# Reading a basic, strand-lined surface: an antibody against a DUF3617 family protein

How does an antibody hold a surface that is both charged and greasy? The site on this target sets arginines beside valines and an isoleucine, with a glutamate and several glycines close by. Arginine invites acids and flat aromatic rings, the hydrophobic strands invite nonpolar bulk, and glycine offers mostly backbone. A binder has to answer all three at once.

The target is a DUF3617 family protein from Methylobacterium aquaticum, and the sequence shown may be one domain of it. The binder is an antibody Fv, with a heavy and a light chain. All structures and outcomes here are computed; no laboratory affinity measurement supports them. Numbering runs sequentially along each chain.

Target sequence: MIAALALMTTPVLAADPGFVGTWASSSKACKANPNVTGNAAFVIDRAAMYGNEWQCEIKNTVLTGEGGWRVGLACASEGDEYKRRVVWRLVGEKLHQVEGGKIATFTRCAMGDYRGHPKG

Starting antibody: VH: EVQLVESGGGLVQPGGSLRLSCAASGFTVSDDFMTWVRQAPGKGLEWIGYIDPDDGDTYYASWAKSRSTISRDTSKNTVYLQMGSLRAEDMAVYYCARDYLGLVGVLSAWGQGTTVTVSS VL: AIRMTQSPSSFSASTGDRVTITCQASESIGIGLSWYQQKPGKAPKLLIYYASLLRSGVPSRFSGSGSGTDFTLTISSLQPEDFATYYCAQFYDESSNQMVFGGGTKVEIK

Predicted complex (target, then binder):
């Protein structure tokens, strides 16, 4: 008996966006102890961007030209809540982040390099 | 296909005003940063201002701020530039440009421009 | 606000020449610089962004370099279609809410 339930669509699991990963400002920062320095690894997953003492929820993502993403973030740090808007774009193996007309470049870290607090 | 078509140029009198239109096709103007730039005969490019896609806020060059208004009408997919108190140095080709990379100041698509002539 | 100074303002070159154009920012802008090409009677065309990244479809003879305050556009072997005026521009600076073009460099045949 073929059930009529086959009409319910479930989303097929999509591959993670290219910005998903563990990142840092440099290969040395990938290995840094986040309890000693703020310049350590952080994580971007499908729902959040976070480090040892801060976290951001991804509220929306808009595809941009040249393979980028404009991302709205709702962040919390040290009891403060604030919003950010960033553009992420992969350039080779690096993640470029544009925010407020300034550009930062991140290197991909190994998945286990993040040693900060879990997102909360 | 992305197209930007400026219109509304022509002959204006000193002290008068202009209202230029930038009709867009192939994308929605409220999704991207939209920028106005002008170029006087034989001179370089001069930034006028832009409109932010997310909140509709507008930003202007210091020289333009007191006499210029950028606006949009999403039902017509059109961006406007109004400028008053015109004088001879306002004679120029006026361009609209799209920043679809999500990087304000990276003007990846331009219209062909509309010419404003200011009589003596 | 940041000022962008291009040099030279113009010069003559021959097909096949290596051409170098410089742009200097009055304060550090990191790699937040773009290069545009404009031919007479036409709108500008984006060539390079992030100081060194070629826009899709731009010939590989164009290259950009630099960071901080000093930037260079290089055409490795000038072609007839490359005689034009070139502009640098910085990214929008959120602290001043300004975008600034350089004064332009005209590359002429001869």
């Amino acid at each position: 008996m073929i059930a009529a339930l086959a009409l319910m669509t479930t989303p097929v699991l999509a591959a993670d966006p290219g910005f998903v990963g563990t990142w840092a400002s440099s290969s040395k920062a990938c290995k840094a102890n986040p309890n000693v320095t703020g310049n350590a690894a952080f994580v971007i997953d499908r729902a959040a961007m976070y480090g040892n003492e801060w976290q951001c929820e991804i509220k929306n993502t808009v595809l941009t030209g040249e393979g980028g993403w404009r991302v709205g973030l709702a962040c919390a740090s040290e009891g403060d809540e604030y919003k950010r808007r960033v553009v992420w774009r992969l350039v080779g193996e690096k993640l470029h982040q544009v925010e407020g007309g300034k550009i930062a470049t991140f290197t991909r870290c190994a998945m286990g390099d993040y040693r900060g607090h879990p997102k909360g | 296909e992305v197209q930007l078509v400026e219109s509304g140029g022509g002959l204006v009198q000193p002290g008068g005003s202009l209202r230029l239109s930038c009709a867009a096709s192939g994308f929605t103007v409220s999704d991207d940063f939209m920028t106005w730039v002008r170029q006087a005969p034989g001179k370089g490019l001069e930034w006028i201002g832009y409109i932010d896609p997310d909140d509709g806020d507008t930003y202007y060059a210091s020289w333009a701020k007191s006499r210029s208004t950028i606006s949009r009408d999403t039902s017509k997919n059109t961006v406007y530039l109004q400028m008053g108190s015109l004088r001879a140095e306002d004679m120029a080709v006026y361009y609209c440009a799209r920043d679809y990379l999500g990087l304000v100041g990276v003007l990846s698509a331009w219209g062909q421009g509309t010419t404003v002539t200011v009589s003596s | 606000a940041i000022r962008m100074t291009q040099s030279p303002s113009s010069f003559s070159a021959s097909t096949g020449d290596r051409v170098t154009i410089t742009c200097q920012a009055s304060e550090s802008i990191g790699i937040g610089l773009s290069w545009y090409q404009q031919k007479p009677g036409k709108a500008p065309k984006l060539l390079i962004y992030y100081a060194s990244l070629l826009r899709s479809g731009v010939p590989s003879r164009f290259s950009g370099s630099g960071s901080g305050t000093d930037f260079t556009l290089t055409i490795s072997s000038l072609q007839p279609e490359d005689f034009a005026t070139y502009y640098c521009a910085q990214f929008y600076d959120e602290s001043s809410n300004q975008m600034v073009f350089g004064g332009g460099t005209k590359v002429e045949i001869k």

In the starting model, heavy Asp52 and Asp54 form salt bridges with target Arg85, and Asp54 also reaches target Arg70. Heavy Leu103 packs on target Val87 and Val98, while light Tyr50 covers target His96, Val98 and Ile103. Each candidate below is compared with the parent, the best design at that point.

## The outer loops: light CDR-L3 and heavy CDR-H1

What happens when light Asp93 in CDR-L3 gives up its charge through the replacement Asp93Asn? In the parent, this aspartate has no lasting contact with the target.

Predicted affinity falls, and the parent stays. The model finds no reliable placement for the new asparagine, so its contacts cannot be read. One possible reason is the loss of a negative charge near a basic surface.

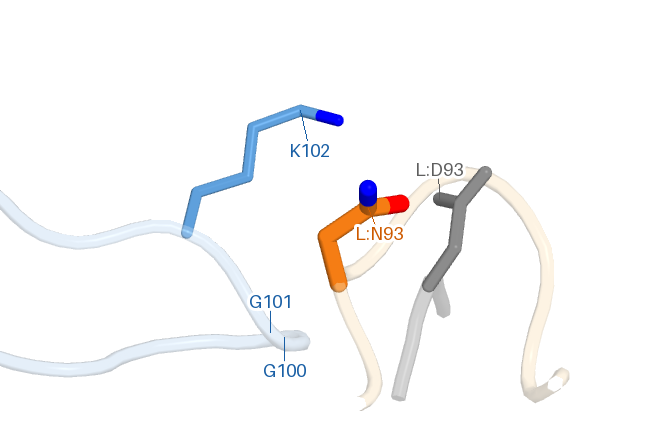
Light Asp93Asn laid onto the earlier design's pose, near target Gly100, Gly101 and Lys102, with the old side chain gray, the new one orange and target residues blue. Throughout, dashed lines are the polar contacts of just the one model drawn; the discussion ignores those that don't recur across predictions.

Does the same kind of swap behave alike on the other chain? Heavy Asp31, in CDR-H1, hydrogen-bonds to target Arg70 through its backbone, and the replacement is Asp31Asn.

This candidate is favored by the calculation and becomes the new parent, carrying heavy Asn31 forward. The backbone bond to Arg70 is still there, as expected for a bond that does not depend on the side chain. The contacts do not explain the gain.

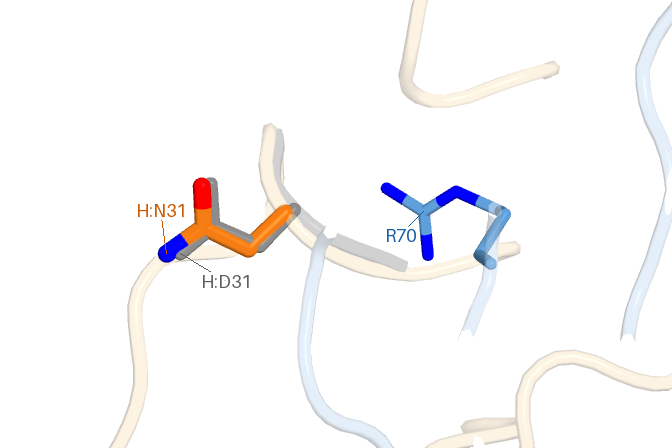
Heavy Asp31Asn beside target Arg70.

## Light CDR-L1 and the heavy loops facing the arginines

Can a larger, aromatic side chain take the place of light Ile31? This CDR-L1 residue packs on target Ile103, and the replacement is Ile31Tyr.

The change is predicted to be deleterious, so isoleucine remains. Tyr31 only grazes Ile103, and heavy Asp54 no longer packs on target Arg85. Tyrosine is bulkier than isoleucine, and perhaps it does not fit this particular pose.

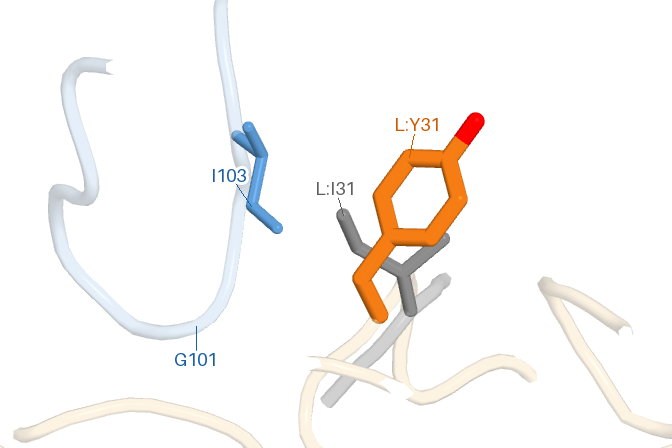
Light Ile31Tyr near target Gly101 and Ile103, with the old binder laid onto the new pose.

What if that tyrosine comes with two changes in the heavy chain? This candidate combines light Ile31Tyr with heavy Asp52Tyr and Gly102Ser. In the parent, heavy Asp52 in CDR-H2 forms a salt bridge with target Arg85, while heavy Gly102 in CDR-H3 makes slight contact with target Thr64 and Val87.

The calculation strongly disfavors the trio, and the parent is kept. None of the three new residues has a trustworthy position in the model. Losing the negative charge opposite Arg85 may contribute, but the trio cannot assign the blame.

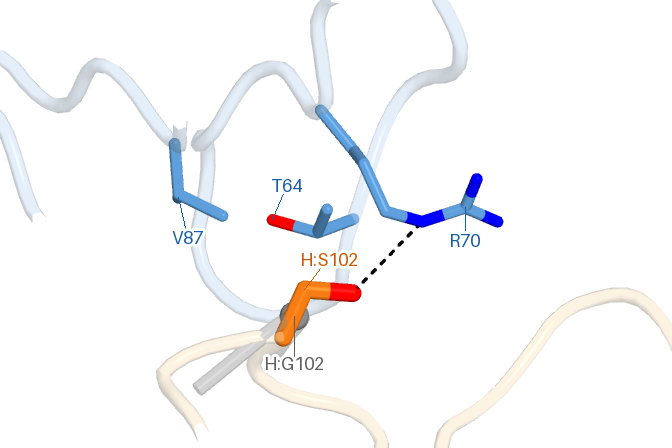
Heavy Gly102Ser near target Thr64, Arg70 and Val87.

Would more acid suit the arginines better? Here heavy Phe33Glu and Asp52Glu are joined by Leu101Tyr. Phe33, in CDR-H1, packs on target Arg70 and Arg85, and Asp52 pairs with Arg85. Leu101, in CDR-H3, packs on target Gly65 and Glu66 while its backbone bonds to Thr64 and Arg89.

Predicted affinity falls steeply, and all three original residues stay. The model offers no dependable contacts for the replacements. Negative charge alone evidently does not rescue this combination; the changed side-chain sizes may matter, though no single replacement can be singled out.

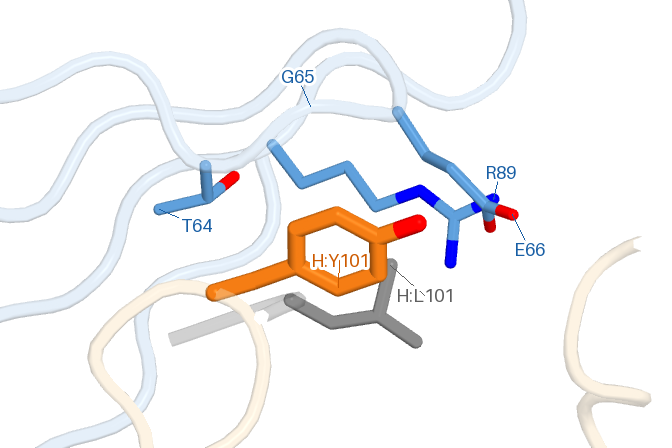
Heavy Leu101Tyr near target Thr64, Gly65, Glu66 and Arg89.

## Where both chains meet glycine

How does a large aromatic ring fare against target Gly100? Light Glu94, in CDR-L3, packs there and shares a backbone-to-backbone hydrogen bond with it. The replacement is Glu94Trp.

The candidate is disfavored by the calculation, and glutamate stays. Trp94 keeps only a faint touch on Gly100, without the backbone bond. Elsewhere, heavy Leu101 loses its bond to target Arg89, and light Phe91 stops packing on target Ile103. Tryptophan's bulk probably disturbs the close fit.

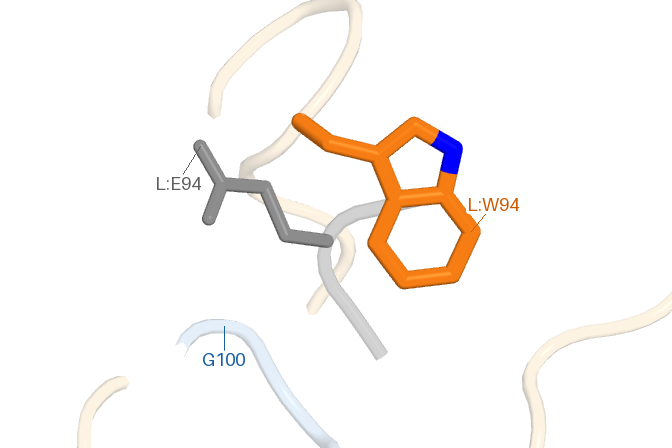
Light Glu94Trp beside target Gly100.

Does heavy Tyr100 need a side chain at all? It packs on target Gly65 in CDR-H3 and forms a backbone-to-backbone hydrogen bond with it; Tyr100Gly strips the side chain away.

Predicted affinity falls, so tyrosine remains, even though several contacts appear. Gly100 keeps the bond with Gly65 and adds backbone bonds to target Glu66 and Thr64. Heavy Pro53 and Asp54 pack on target Arg70, and light Tyr49 bonds to Arg89. Against that, heavy Phe33 loses its packing on Arg85, and Leu101 loses its packing on Gly65 and its bond to Arg89. The lost packing may outweigh the added bonds.

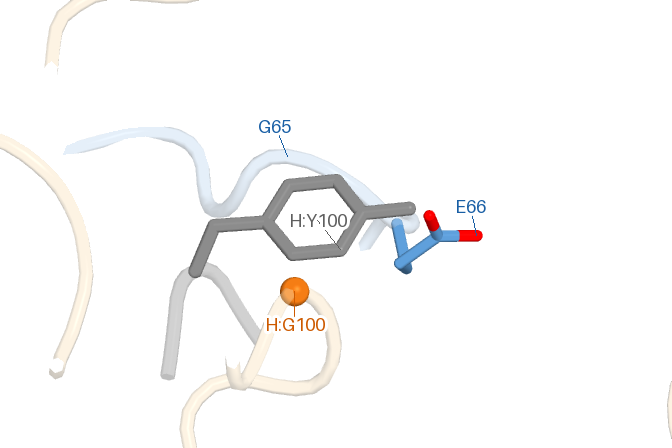
Heavy Tyr100Gly near target Gly65 and Glu66.

## The arginine-facing side chains, one at a time

Is it the ring of heavy Phe33 that counts, or just its greasiness? In the parent it packs on target Arg70 and Arg85, and Phe33Leu keeps a nonpolar side chain without the ring.

The replacement is predicted to be deleterious, and phenylalanine stays. Leu33 holds no lasting contact with the target, and light Glu94 loses its backbone bond to target Gly100. A flat aromatic ring can stack on arginine in a way leucine cannot, which likely explains part of the fall.

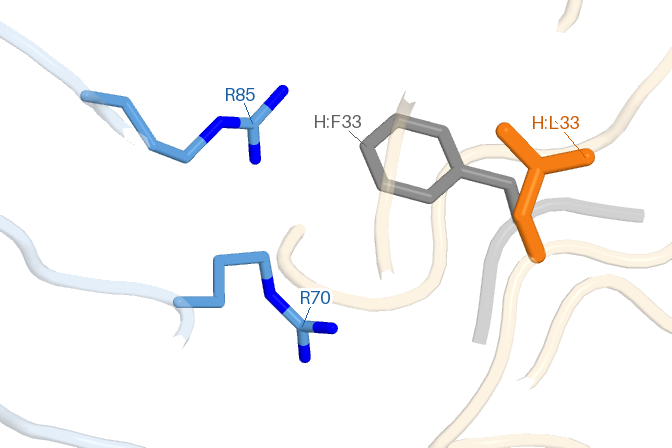
Heavy Phe33Leu near target Arg70 and Arg85.

And what does heavy Asp52 contribute by itself? Its salt bridge with target Arg85 is put to the question by Asp52Pro, a lone replacement.

The calculation disfavors it by a wide margin; aspartate is retained. Proline's placement is too uncertain to read. Still, proline has no charge to offer Arg85, and losing the salt bridge is the likeliest reason.

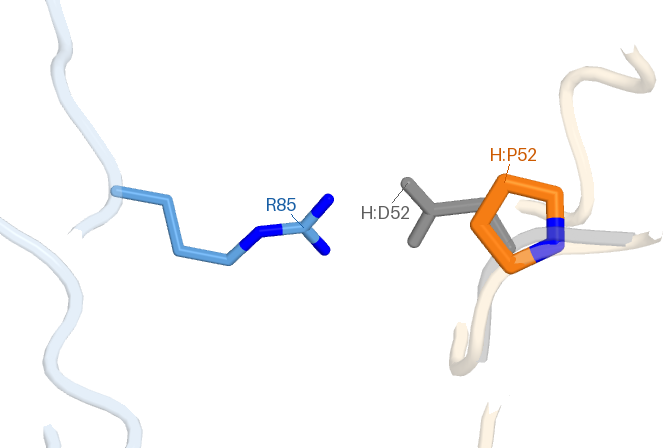
Heavy Asp52Pro laid onto the earlier design's pose, near target Arg85.

## The hydrophobic strands and the CDR-H3 tip

Could light Tyr50 be larger still? This CDR-L2 residue packs on target Val91, His96, Val98 and Ile103. The candidate pairs Tyr50Trp with light Asp93Asn, and in this parent Asp93 forms a salt bridge with target Lys102.

Predicted affinity falls, and both original residues stay. Trp50 packs on Arg89, His96, Val98 and Ile103, while Asn93 merely brushes Gly101. Heavy Tyr100 gains a hydrogen bond to target Glu66, but light Glu94 loses its bond to Gly100. The missing Asp93 salt bridge is a plausible cost, in line with the fall seen for Asp93Asn alone; the effect of Trp50 stays unresolved.

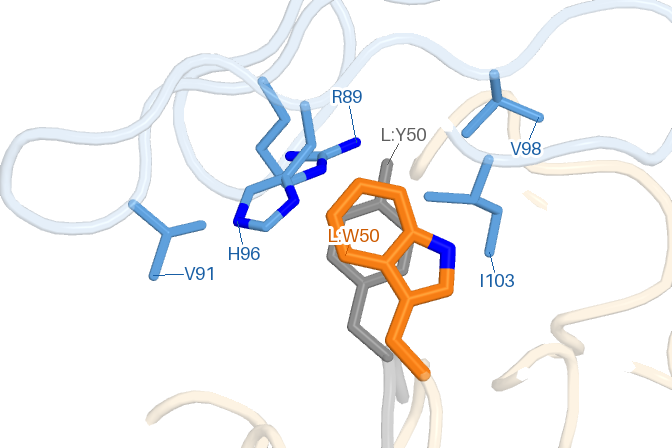
Light Tyr50Trp near target Arg89, Val91, His96, Val98 and Ile103.

What if the center of the interface changes on both chains? Heavy Tyr100Leu and Leu101Asn join light Tyr50Leu. Tyr100 packs on and bonds with target Gly65; Leu101 packs on Gly65 and Glu66 and bonds through its backbone to Thr64 and Arg89; light Tyr50 covers the valines, His96 and Ile103.

A large drop is predicted, and the parent is unchanged. No replacement settles into a believable pose. Polar asparagine is a poor stand-in for leucine's nonpolar packing, which may be one factor among three.

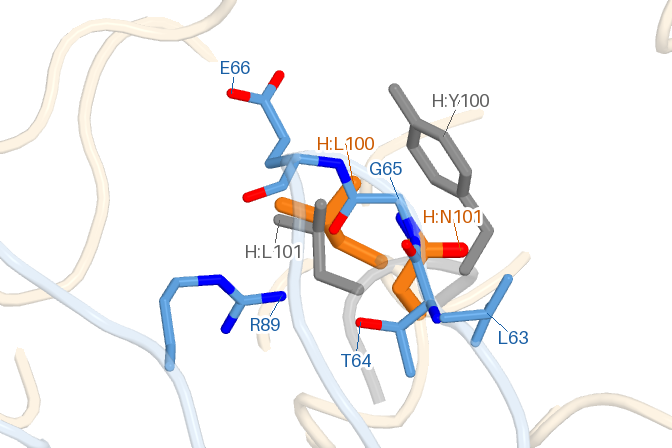
Heavy Leu101Asn and Tyr100Leu laid onto the earlier design's pose, near target Leu63, Thr64, Gly65, Glu66 and Arg89.

How much rests on the side chain of heavy Leu101 alone? Leu101Gly removes it, putting at stake the packing on target Gly65 and Glu66 and the backbone bonds to Thr64 and Arg89.

The candidate is disfavored by the calculation, and leucine stays. Gly101 makes only fleeting contact with Thr64, Glu66 and Val87. Heavy Tyr100 now packs on Glu66 and light Arg55 forms a salt bridge with it, yet light Glu94 loses its bond to Gly100. The loss of leucine's nonpolar bulk is a likely cause.

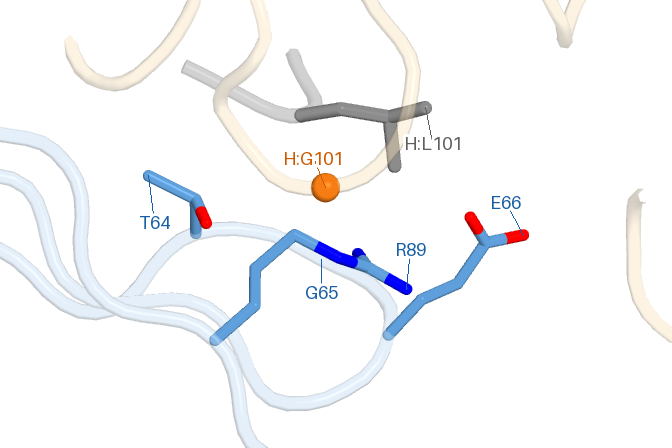
Heavy Leu101Gly near target Thr64, Gly65, Glu66 and Arg89.

## The light-chain aromatics and their heavy partners

Can light Tyr31 work in different company? This candidate joins light Ile31Tyr and Leu53Tyr with heavy Tyr100Asp. In the parent, Ile31 packs on target Ile103, Leu53 in CDR-L2 packs on Val91, and heavy Tyr100 packs on and bonds with Gly65.

Predicted affinity rises, and all three replacements enter the new parent. The binder shifts its pose. Light Tyr31 now packs on Ile103 and shares a backbone-to-backbone bond with Gly101; light Tyr53 packs on Ile103 and His96 and hydrogen-bonds to His96. Heavy Asp100 keeps the backbone bond to Gly65. Light Tyr49 bonds to Arg89 and Tyr50 packs on Gly101, though Tyr50 leaves His96, heavy Asp54 stops packing on Arg85, and heavy Leu101 loses its bond to Arg89. The new tyrosine contacts probably help, but the gain belongs to the group.

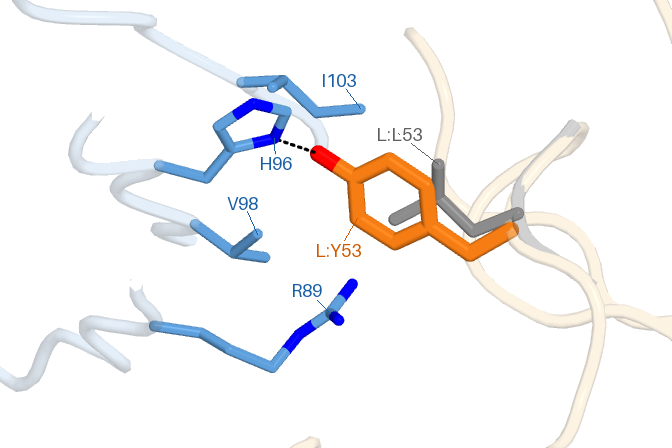
Light Leu53Tyr near target Arg89, His96, Val98 and Ile103, with the old binder laid onto the new pose.

What does a positive charge do at heavy position 33? Phe33Arg arrives together with light Tyr50Asn. In this parent, Phe33 packs on target Arg85, and Tyr50 packs on Val98, Gly101 and Ile103.

The pair is predicted to be strongly deleterious, so neither is kept. The new side chains have no clear resting place in the model. Arginine facing arginine should repel, and asparagine offers less nonpolar surface than tyrosine; either could contribute.

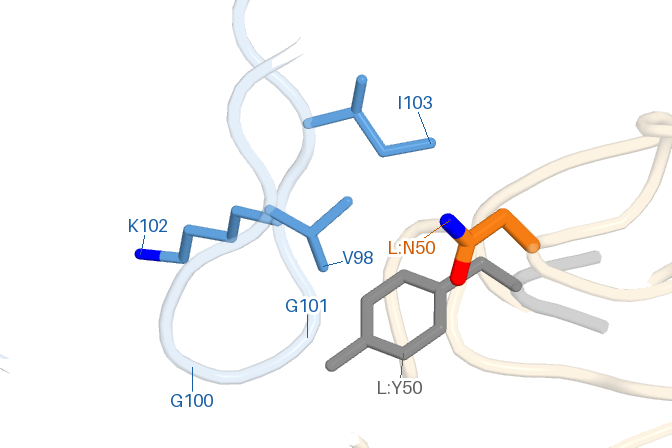
Light Tyr50Asn near target Val98, Gly100, Gly101, Lys102 and Ile103.

Does light Trp50 fare differently with Asp93 left in place? Tyr50Trp is paired here with heavy Val104Pro. Tyr50 packs on target Val98, Gly101 and Ile103, while heavy Val104, in CDR-H3, scarcely meets Arg85.

The pair is predicted to be beneficial and becomes the parent. Trp50 packs on Val87 and Val98, Pro104 keeps the same slight touch on Arg85, and light Tyr49 adds packing on Glu66. Tryptophan's large nonpolar surface suits the valines, a plausible source of the gain, but proline's share is unknown.

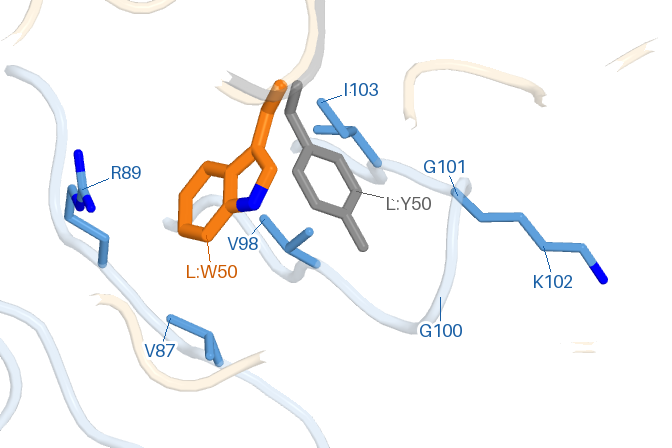
Light Tyr50Trp near target Val87, Arg89, Val98, Gly100, Gly101, Lys102 and Ile103.

## The assembled interface

Which design stands best overall? It is this last parent, with heavy Asn31, Asp100 and Pro104 and light Tyr31, Trp50 and Tyr53. Its predicted affinity is far above that of the starting antibody, and its modelled interface is confident.

Final antibody: VH: EVQLVESGGGLVQPGGSLRLSCAASGFTVSNDFMTWVRQAPGKGLEWIGYIDPDDGDTYYASWAKSRSTISRDTSKNTVYLQMGSLRAEDMAVYYCARDDLGLPGVLSAWGQGTTVTVSS VL: AIRMTQSPSSFSASTGDRVTITCQASESIGYGLSWYQQKPGKAPKLLIYWASYLRSGVPSRFSGSGSGTDFTLTISSLQPEDFATYYCAQFYDESSNQMVFGGGTKVEIK

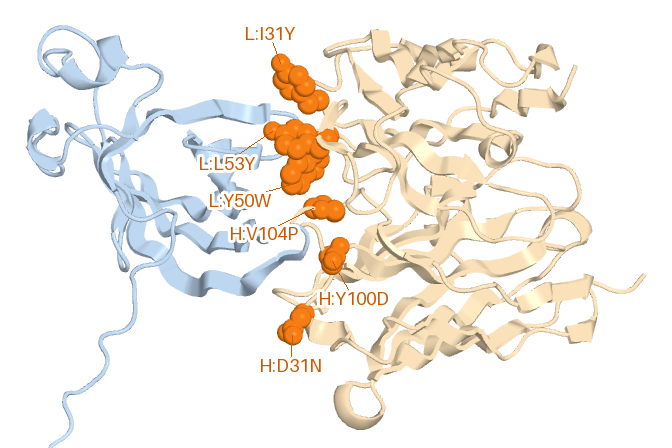
The whole final complex, with the target pale blue, the binder pale orange and the side chains that differ from the start shown as orange spheres.

## What does this target want from a binder?

The predictions favor an acid facing target Arg85. Heavy Asp52 is the clearest case: proline there is costly by itself, and the groups containing tyrosine or glutamate also fall sharply. Heavy Asp54 bridges Arg70 and Arg85 in the final model, but no replacement tests it.

Beside those acids, heavy position 33 favors an aromatic ring. Leucine loses ground alone; glutamate and arginine appear only in groups that do badly.

At the CDR-H3 tip, heavy Leu101 is best kept for its packing on Gly65 and Glu66. Heavy position 100 can hold its backbone bond to Gly65 with different side chains, but glycine is disfavored, and aspartate is favored only within its group.

On the light chain, the predictions favor broad aromatic surface over the valines and Ile103: tryptophan at 50, tyrosine at 31 and 53. This advice depends on context, since Tyr31 alone is disfavored in the earlier pose and Trp50 does poorly alongside Asn93. Keeping light Asp93 and avoiding tryptophan at light 94 are also favored. Light Arg55 and Ser56 engage Glu66 in the final model, though neither is tested by replacement.